The binder covers a patch of an ATPase AAA-type core domain-containing protein from the Bacteroidota/Chlorobiota group. This surface consists of an exposed strand, the loop leading into it and the helices on either side, and it mixes charged side chains with aromatic and aliphatic ones. All structures and outcomes here are computed, and none rests on a binding measurement.

Target sequence: MTPSPSSPDGTGSGVVSPPSVPYGTGAFQQRLDELLDDGRTGDGVRVLFYGGPQEKRQEALGTLARYENGNVHQFRVPSLLNEYRMQTQNSLRKAFDHAAEERALLYFDEIGSLVAHDHADASEDSAQTAAPTATEYFSDRVDAYPEVVVLGLARPQSLDWAAGMVDLVVRFE

The starting design, a 72-residue minibinder: MFTIKARANGKDPFKIAFDLDLDKGDEFYIPIKASDPDAAEIFESVKAKLAERGIEVERKDSNGILKLRVVN

Backbone model:
Amino acid sequence: MTPSPSSPDGTGSGVVSPPSVPYGTGAFQQRLDELLDDGRTGDGVRVLFYGGPQEKRQEALGTLARYENGNVHQFRVPSLLNEYRMQTQNSLRKAFDHAAEERALLYFDEIGSLVAHDHADASEDSAQTAAPTATEYFSDRVDAYPEVVVLGLARPQSLDWAAGMVDLVVRFE
Amino acid sequence: MFTIKARANGKDPFKIAFDLDLDKGDEFYIPIKASDPDAAEIFESVKAKLAERGIEVERKDSNGILKLRVVN
Repeated sequence: MTPSPSSPDGTGSGVVSPPSVPYGTGAFQQRLDELLDDGRTGDGVRVLFYGGPQEKRQEALGTLARYENGNVHQFRVPSLLNEYRMQTQNSLRKAFDHAAEERALLYFDEIGSLVAHDHADASEDSAQTAAPTATEYFSDRVDAYPEVVVLGLARPQSLDWAAGMVDLVVRFE
Repeated sequence: MFTIKARANGKDPFKIAFDLDLDKGDEFYIPIKASDPDAAEIFESVKAKLAERGIEVERKDSNGILKLRVVN
């Protein structure tokens, strides 16, 4: 059983929300510069793009891509989902493995659909197993990604879960 | 799933990968402004690479960002 990213190790009480900045501000630029410098330590950089519209998140993604030599792998999470848990995990595995192999900036949009998918899966007639849920697997791969991963979320429904996976939240209007 | 290099005459070519279970009517963004002087060349590069795989796309920019739509 893997721990949830919104539930850090059970040994401490030091849960800290990541910084949250508005897109297009001095605070945004400062935090972005700091994170990209820190990413050189090899632990990866994780950013949440929260809010809409999609075009503004794409604009920000293009800006990030220029820092990362223009190499962007992007996916819409709904396109990766399958009624069979193993096939969803295989799609996610391929996306992460391929991006890591190419040292790409990795972007997943509409990540709230993973939570909705797991909720629907829990109510289905399929056997529940010890294997990780799609959200658990995704969280583990985000935590392990060695380069830059960016997550897109438009609605507040999954914000706490998403914010728990990242080093920075960028808010869009 | 596979990677498509979107080339421009500039020094910073985009490499774009996405889930290629693309069906007719699907749309996806390329994270570049439609007004970028390289946008047309990047679109043609992606179009050519997708055509090699039998996927035809048209340019359907949305709110100033390059966006493509699968037409077959």

Every change is made in the binder, and each design is built on and compared with the running best, initially this starting sequence.

Problem: What does I to S at position 16, in the binder's second strand, do?

Solution: Predicted affinity is much lower. I16 only grazes target V72, yet with serine there is no reliable model of the complex. So little contact is at stake that the isoleucine probably matters for supporting the binder's own fold.

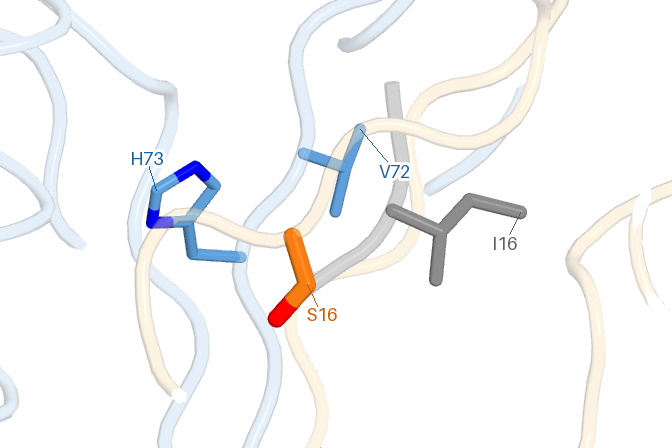
I to S at position 16, overlaid on the earlier design's pose near target V72 and H73, with the old side chain gray, the new one orange and target residues blue. Dashes in these pictures mark polar contacts in a single prediction; a bond that most other predictions lack is treated as absent in the text.

Problem: How does a design fare with A to Y at position 17, F to Y at position 18 and I to L at position 65?

Solution: It has far lower predicted affinity, and its placement is uncertain. Binder A17 had rested on target H73 and formed backbone hydrogen bonds with V72 and Q74. Binder F18 had brushed target Q74 and F75, while I65 lay against E55 and E59. Tyrosine may crowd the paired strands at 17, though no change is isolated.

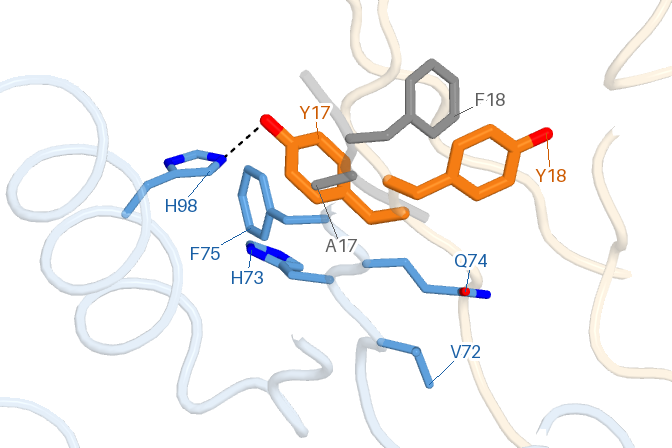
A to Y at position 17 and F to Y at position 18, with target V72, H73, Q74, F75 and H98.

Problem: What follows from A to I at position 17, Y to L at position 29 and P to A at position 31?

Solution: Predicted affinity is far lower, with no dependable pose. Binder Y29 had lain along target Q54, E55 and Q58, hydrogen bonding to E55 and, through backbone, to Q74. Binder P31 had covered target Q58, L61 and G62. Leucine lacks tyrosine's hydroxyl, alanine offers less surface than proline, and isoleucine adds bulk at 17, so each could contribute.

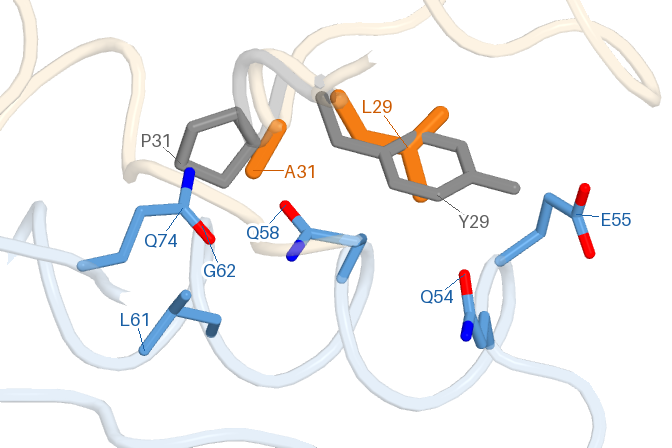
Y to L at position 29 and P to A at position 31, overlaid on the earlier pose beside target Q54, E55, Q58, L61, G62 and Q74.

Problem: Consider I to V at position 16, P to S at position 31 and S to E at position 62. What happens?

Solution: The result is much lower predicted affinity and an unresolved binding mode. Binder S62 had hydrogen bonded to target E55, which a glutamate would tend to repel. Serine at 31 is also a polar substitute for a ring that met target L61, and valine trims the side chain at 16. Their effects cannot be separated.

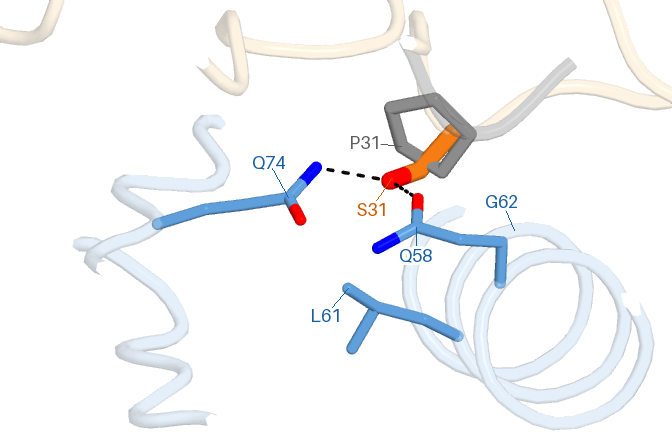
P to S at position 31, with target Q58, L61, G62 and Q74.

Problem: What comes of K to R at position 15, D to Q at position 19 and N to K at position 63?

Solution: Predicted affinity is higher, and this design becomes the running best. Binder R15 keeps the backbone bonds to target G70 and V72 and the contact with N71, but lacks the lysine's salt bridge to E102. Binder Q19 touches target F75 but no longer L80, and K63 meets E55 as the asparagine did. No added contact explains the gain, although less negative charge may suit this acidic target.

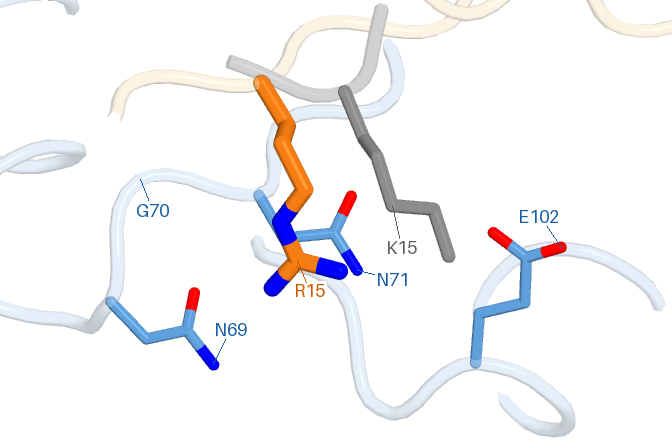
K to R at position 15, with target N69, G70, N71 and E102.

Problem: What is the effect of F to L at position 14, Q to D at position 19 and I to V at position 65?

Solution: Together they give far lower predicted affinity. Binder positions 14 and 19 still touch target G70 and F75, respectively. Binder V65 now lies on target Q58 and E59, and both it and G64 make backbone hydrogen bonds to E55. However, binder Y29 loses its bond to E55, M1 leaves target K94, and K33 leaves target E59. The shifted loop may disturb more useful contacts than it creates.

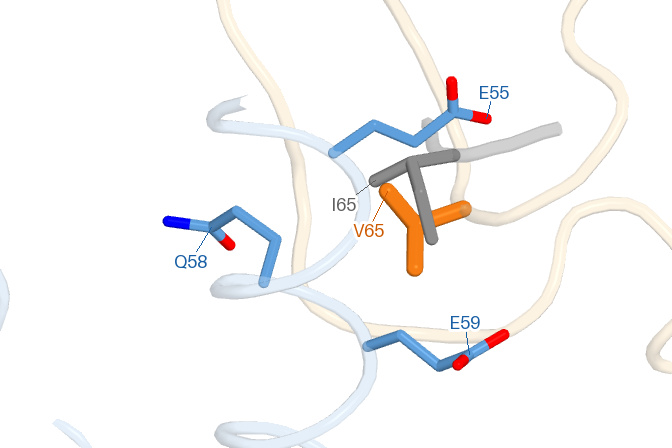
I to V at position 65, with target E55, Q58 and E59.

Problem: Where do D to I at position 12, L to E at position 20 and K to G at position 63 lead?

Solution: They lead to higher predicted affinity, and all are carried forward. Binder I12 just reaches target N69, E20 has no lasting contact, like the leucine before it, and G63 largely withdraws from target E55. Elsewhere, binder T3 gains a hydrogen bond and packing with target E102, and I65 gains Q58. Binder P31 leaves Q58, and D36 loses a salt bridge to target R66. The benefit seems indirect, perhaps a reseating of the binder.

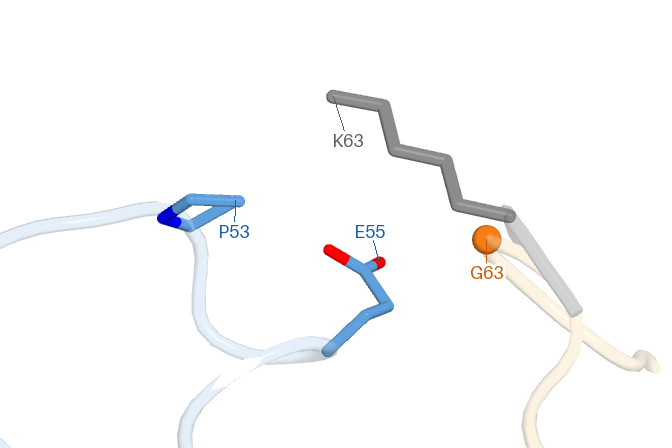
K to G at position 63, with target P53 and E55.

Problem: How do M to W at position 1, A to N at position 17 and P to L at position 31 affect the design?

Solution: Predicted affinity is much lower, and the binder finds no convincing position. Its M1 had nestled among target F75, K94, A95 and H98, where a flexible methionine may fit more easily than a rigid tryptophan. The other changes enlarge binder residues that sat against target H73 and against L61 and G62, so crowding is plausible at each site.

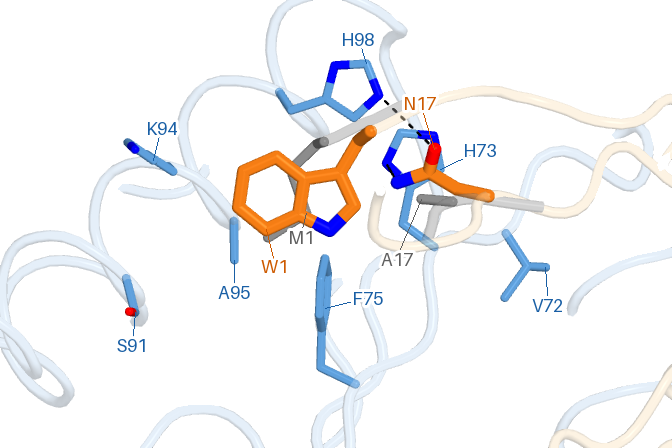
M to W at position 1 and A to N at position 17, with target V72, H73, F75, S91, K94, A95 and H98.

Problem: What about Y to H at position 29, I to F at position 32 and K to L at position 33?

Solution: Far lower predicted affinity results, without a trustworthy pose. Histidine may be too short to reproduce the bond from binder Y29 to target E55, and leucine removes the positive charge that lay against target E59. Binder I32 had no steady target contact, so any effect there may be internal.

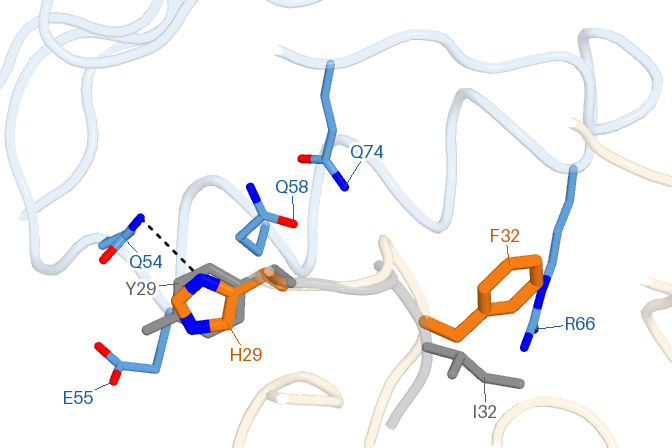
Y to H at position 29 and I to F at position 32, with target Q54, E55, Q58, R66 and Q74.

Problem: What do T to S at position 3, F to L at position 14 and G to N at position 63 bring?

Solution: This design's predicted affinity is much lower. Binder T3 had hydrogen bonded to target H98 and E102, whereas serine only skims them and H73. Threonine's methyl group may help hold the hydroxyl in place. Binder L14 and N63 sit more closely on target G70 and E55, respectively, while I65 loses Q58. The loss at 3 is a plausible cause but is not tested alone.

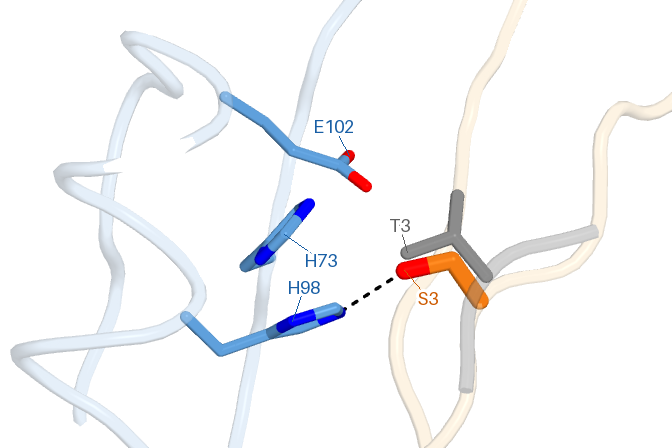
T to S at position 3, with target H73, H98 and E102.

Problem: What does A to L at position 17 do by itself?

Solution: Predicted affinity is lower. The leucine keeps target H73 and also reaches F75 and H98, but other binder residues give up packing: M1 with target A95, T3 with E102 and Q19 with F75. The larger side chain appears to displace its neighbours, which fits the results for the designs carrying tyrosine, isoleucine or asparagine here.

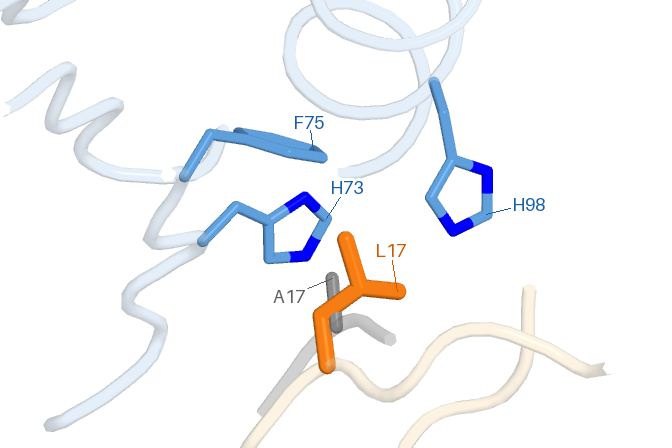
A to L at position 17, with target H73, F75 and H98.

Problem: How does the binder respond to Q to H at position 19, P to A at position 31 and I to L at position 32?

Solution: Its predicted affinity is far lower. In the running best, binder Q19 touches target F75 and L80 and hydrogen bonds to the S79 backbone. Histidine keeps the packing but bonds to S91 instead. Binder A31 holds target L61 but loses G62, and position 32 stays out of contact. Binder T3 also parts from target E102, and R15 from N71, suggesting that the disturbance spreads.

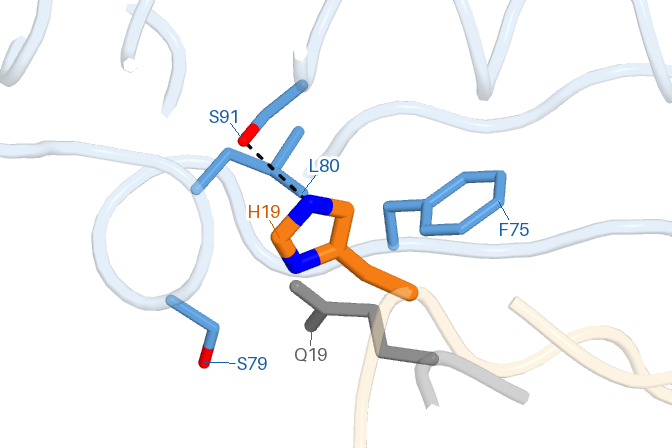
Q to H at position 19, with target F75, S79, L80 and S91.

Problem: What is the outcome of P to A at position 13, in the second strand?

Solution: Predicted affinity is higher, making this the running best. Both residues merely brush target N69 and G70, and binder Q19 loses its packing on target F75, so the contacts do not explain the gain. Alanine may let the strand adopt a more regular backbone while adding no bulk.

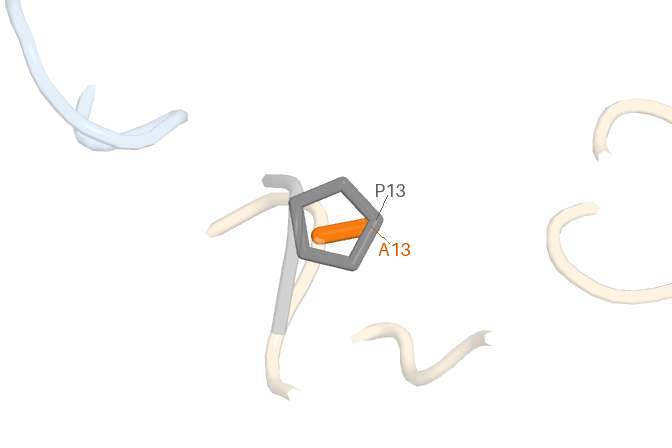
P to A at position 13, with no target residue near enough to be drawn.

Problem: What happens with A to E at position 13, F to Q at position 14 and I to S at position 65?

Solution: Predicted affinity is much lower, and no pose is well supported. Binder F14 had rested on target G70, and I65 on E55 and Q58. Polar replacements remove greasy surface at both sites, while glutamate brings charge near the target's N69 and G70 loop. Any of these could be responsible.

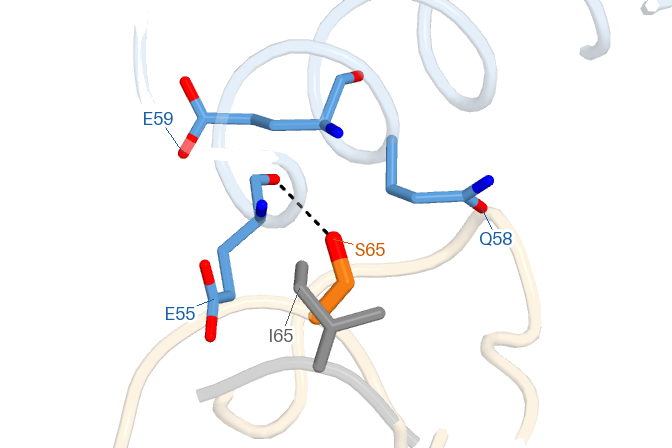
I to S at position 65, with target E55, Q58 and E59.

Problem: How does A to F at position 13 fare alone?

Solution: It gives far lower predicted affinity. Phenylalanine touches target N69 and G70 as lightly as alanine does, while binder T3 loses packing on target E102 and Q19 loses L80. The local contacts offer no explanation, but the large ring may shift how the strand sits.

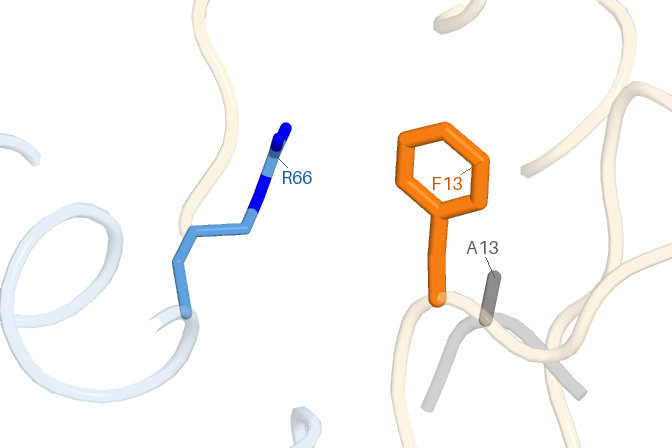
A to F at position 13, with target R66.

Problem: What results from F to N at position 2, I to M at position 16 and K to Y at position 33?

Solution: Predicted affinity is much lower. Binder Y33 packs and hydrogen bonds with target E59, which the lysine now only grazes, and R15 regains its backbone bond to V72. Binder M16 brushes target Q74 as well as V72, and N2 loses a faint contact with H98. Meanwhile, the bonds from binder T3 to target E102 and from Y29 to E55 disappear. Altered packing within the binder at 2 or 16 could be the cause.

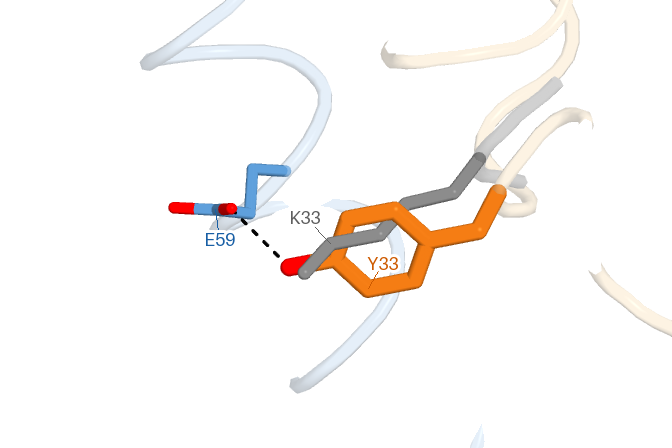
K to Y at position 33, with target E59.

Problem: What does I to G at position 16 do?

Solution: The design has far lower predicted affinity. Glycine skims target V72 and now H73, binder R15 recovers its backbone bond to V72, and Q19 returns to F75. But binder T3 loses target E102, and F14 loses G70. As with serine, removing the branched hydrophobic side chain probably destabilizes the strand.

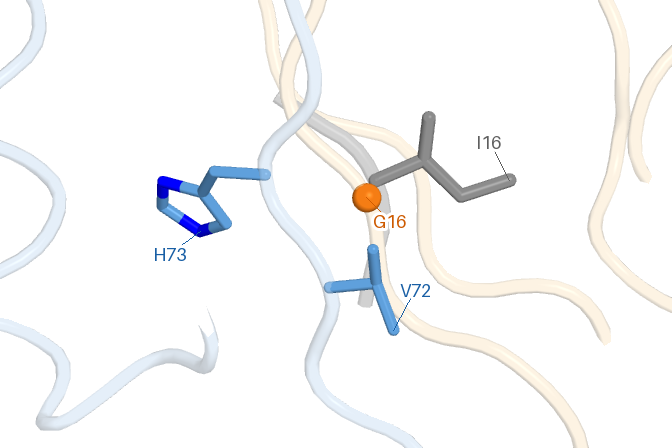
I to G at position 16, with target V72 and H73.

The best design overall is the one that introduces P to A at position 13. It also carries I12, R15, Q19, E20 and G63, and has a confidently modelled interface and much higher predicted affinity than the start.

Final sequence: MFTIKARANGKIAFRIAFQEDLDKGDEFYIPIKASDPDAAEIFESVKAKLAERGIEVERKDSGGILKLRVVN

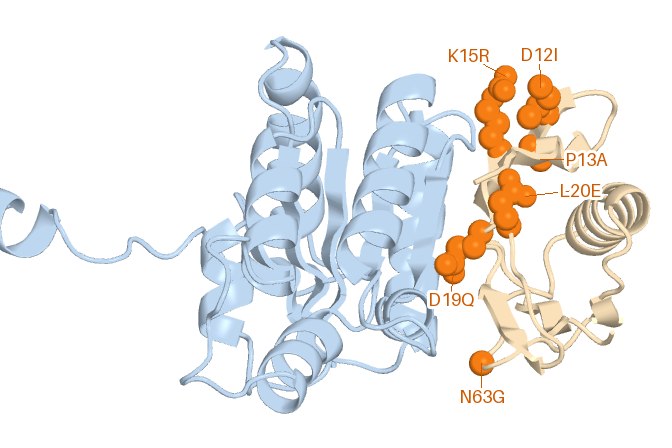
The whole final complex, with the target pale blue, the binder pale orange and side chains that differ from the start as orange spheres.

For this target, the predictions favor a binder strand running beside the target's exposed strand, with F14 on target G70, R15 bonded through its backbone to G70 and resting on N71, a small A17 against H73, and Q19 on L80. Single changes support alanine at 13 and 17, and isoleucine at 16 despite its slight target contact.

On one flank, the predictions favor a flexible, hydrophobic binder M1 among target F75, K94, A95 and H98, with the hydroxyl of T3 bonding to H98 and E102. On the other, they favor binder Y29 and S62 as hydrogen bond partners for target E55, a compact P31 on L61 and G62, and a hydrophobic I65 on E55 and Q58. These preferences are less certain, because those positions are only ever changed alongside others.

The predictions argue against bulk at binder positions 13 and 17, against stripping the side chain at 16, and against gaining local contacts at the cost of the bonds to target E55 and E102.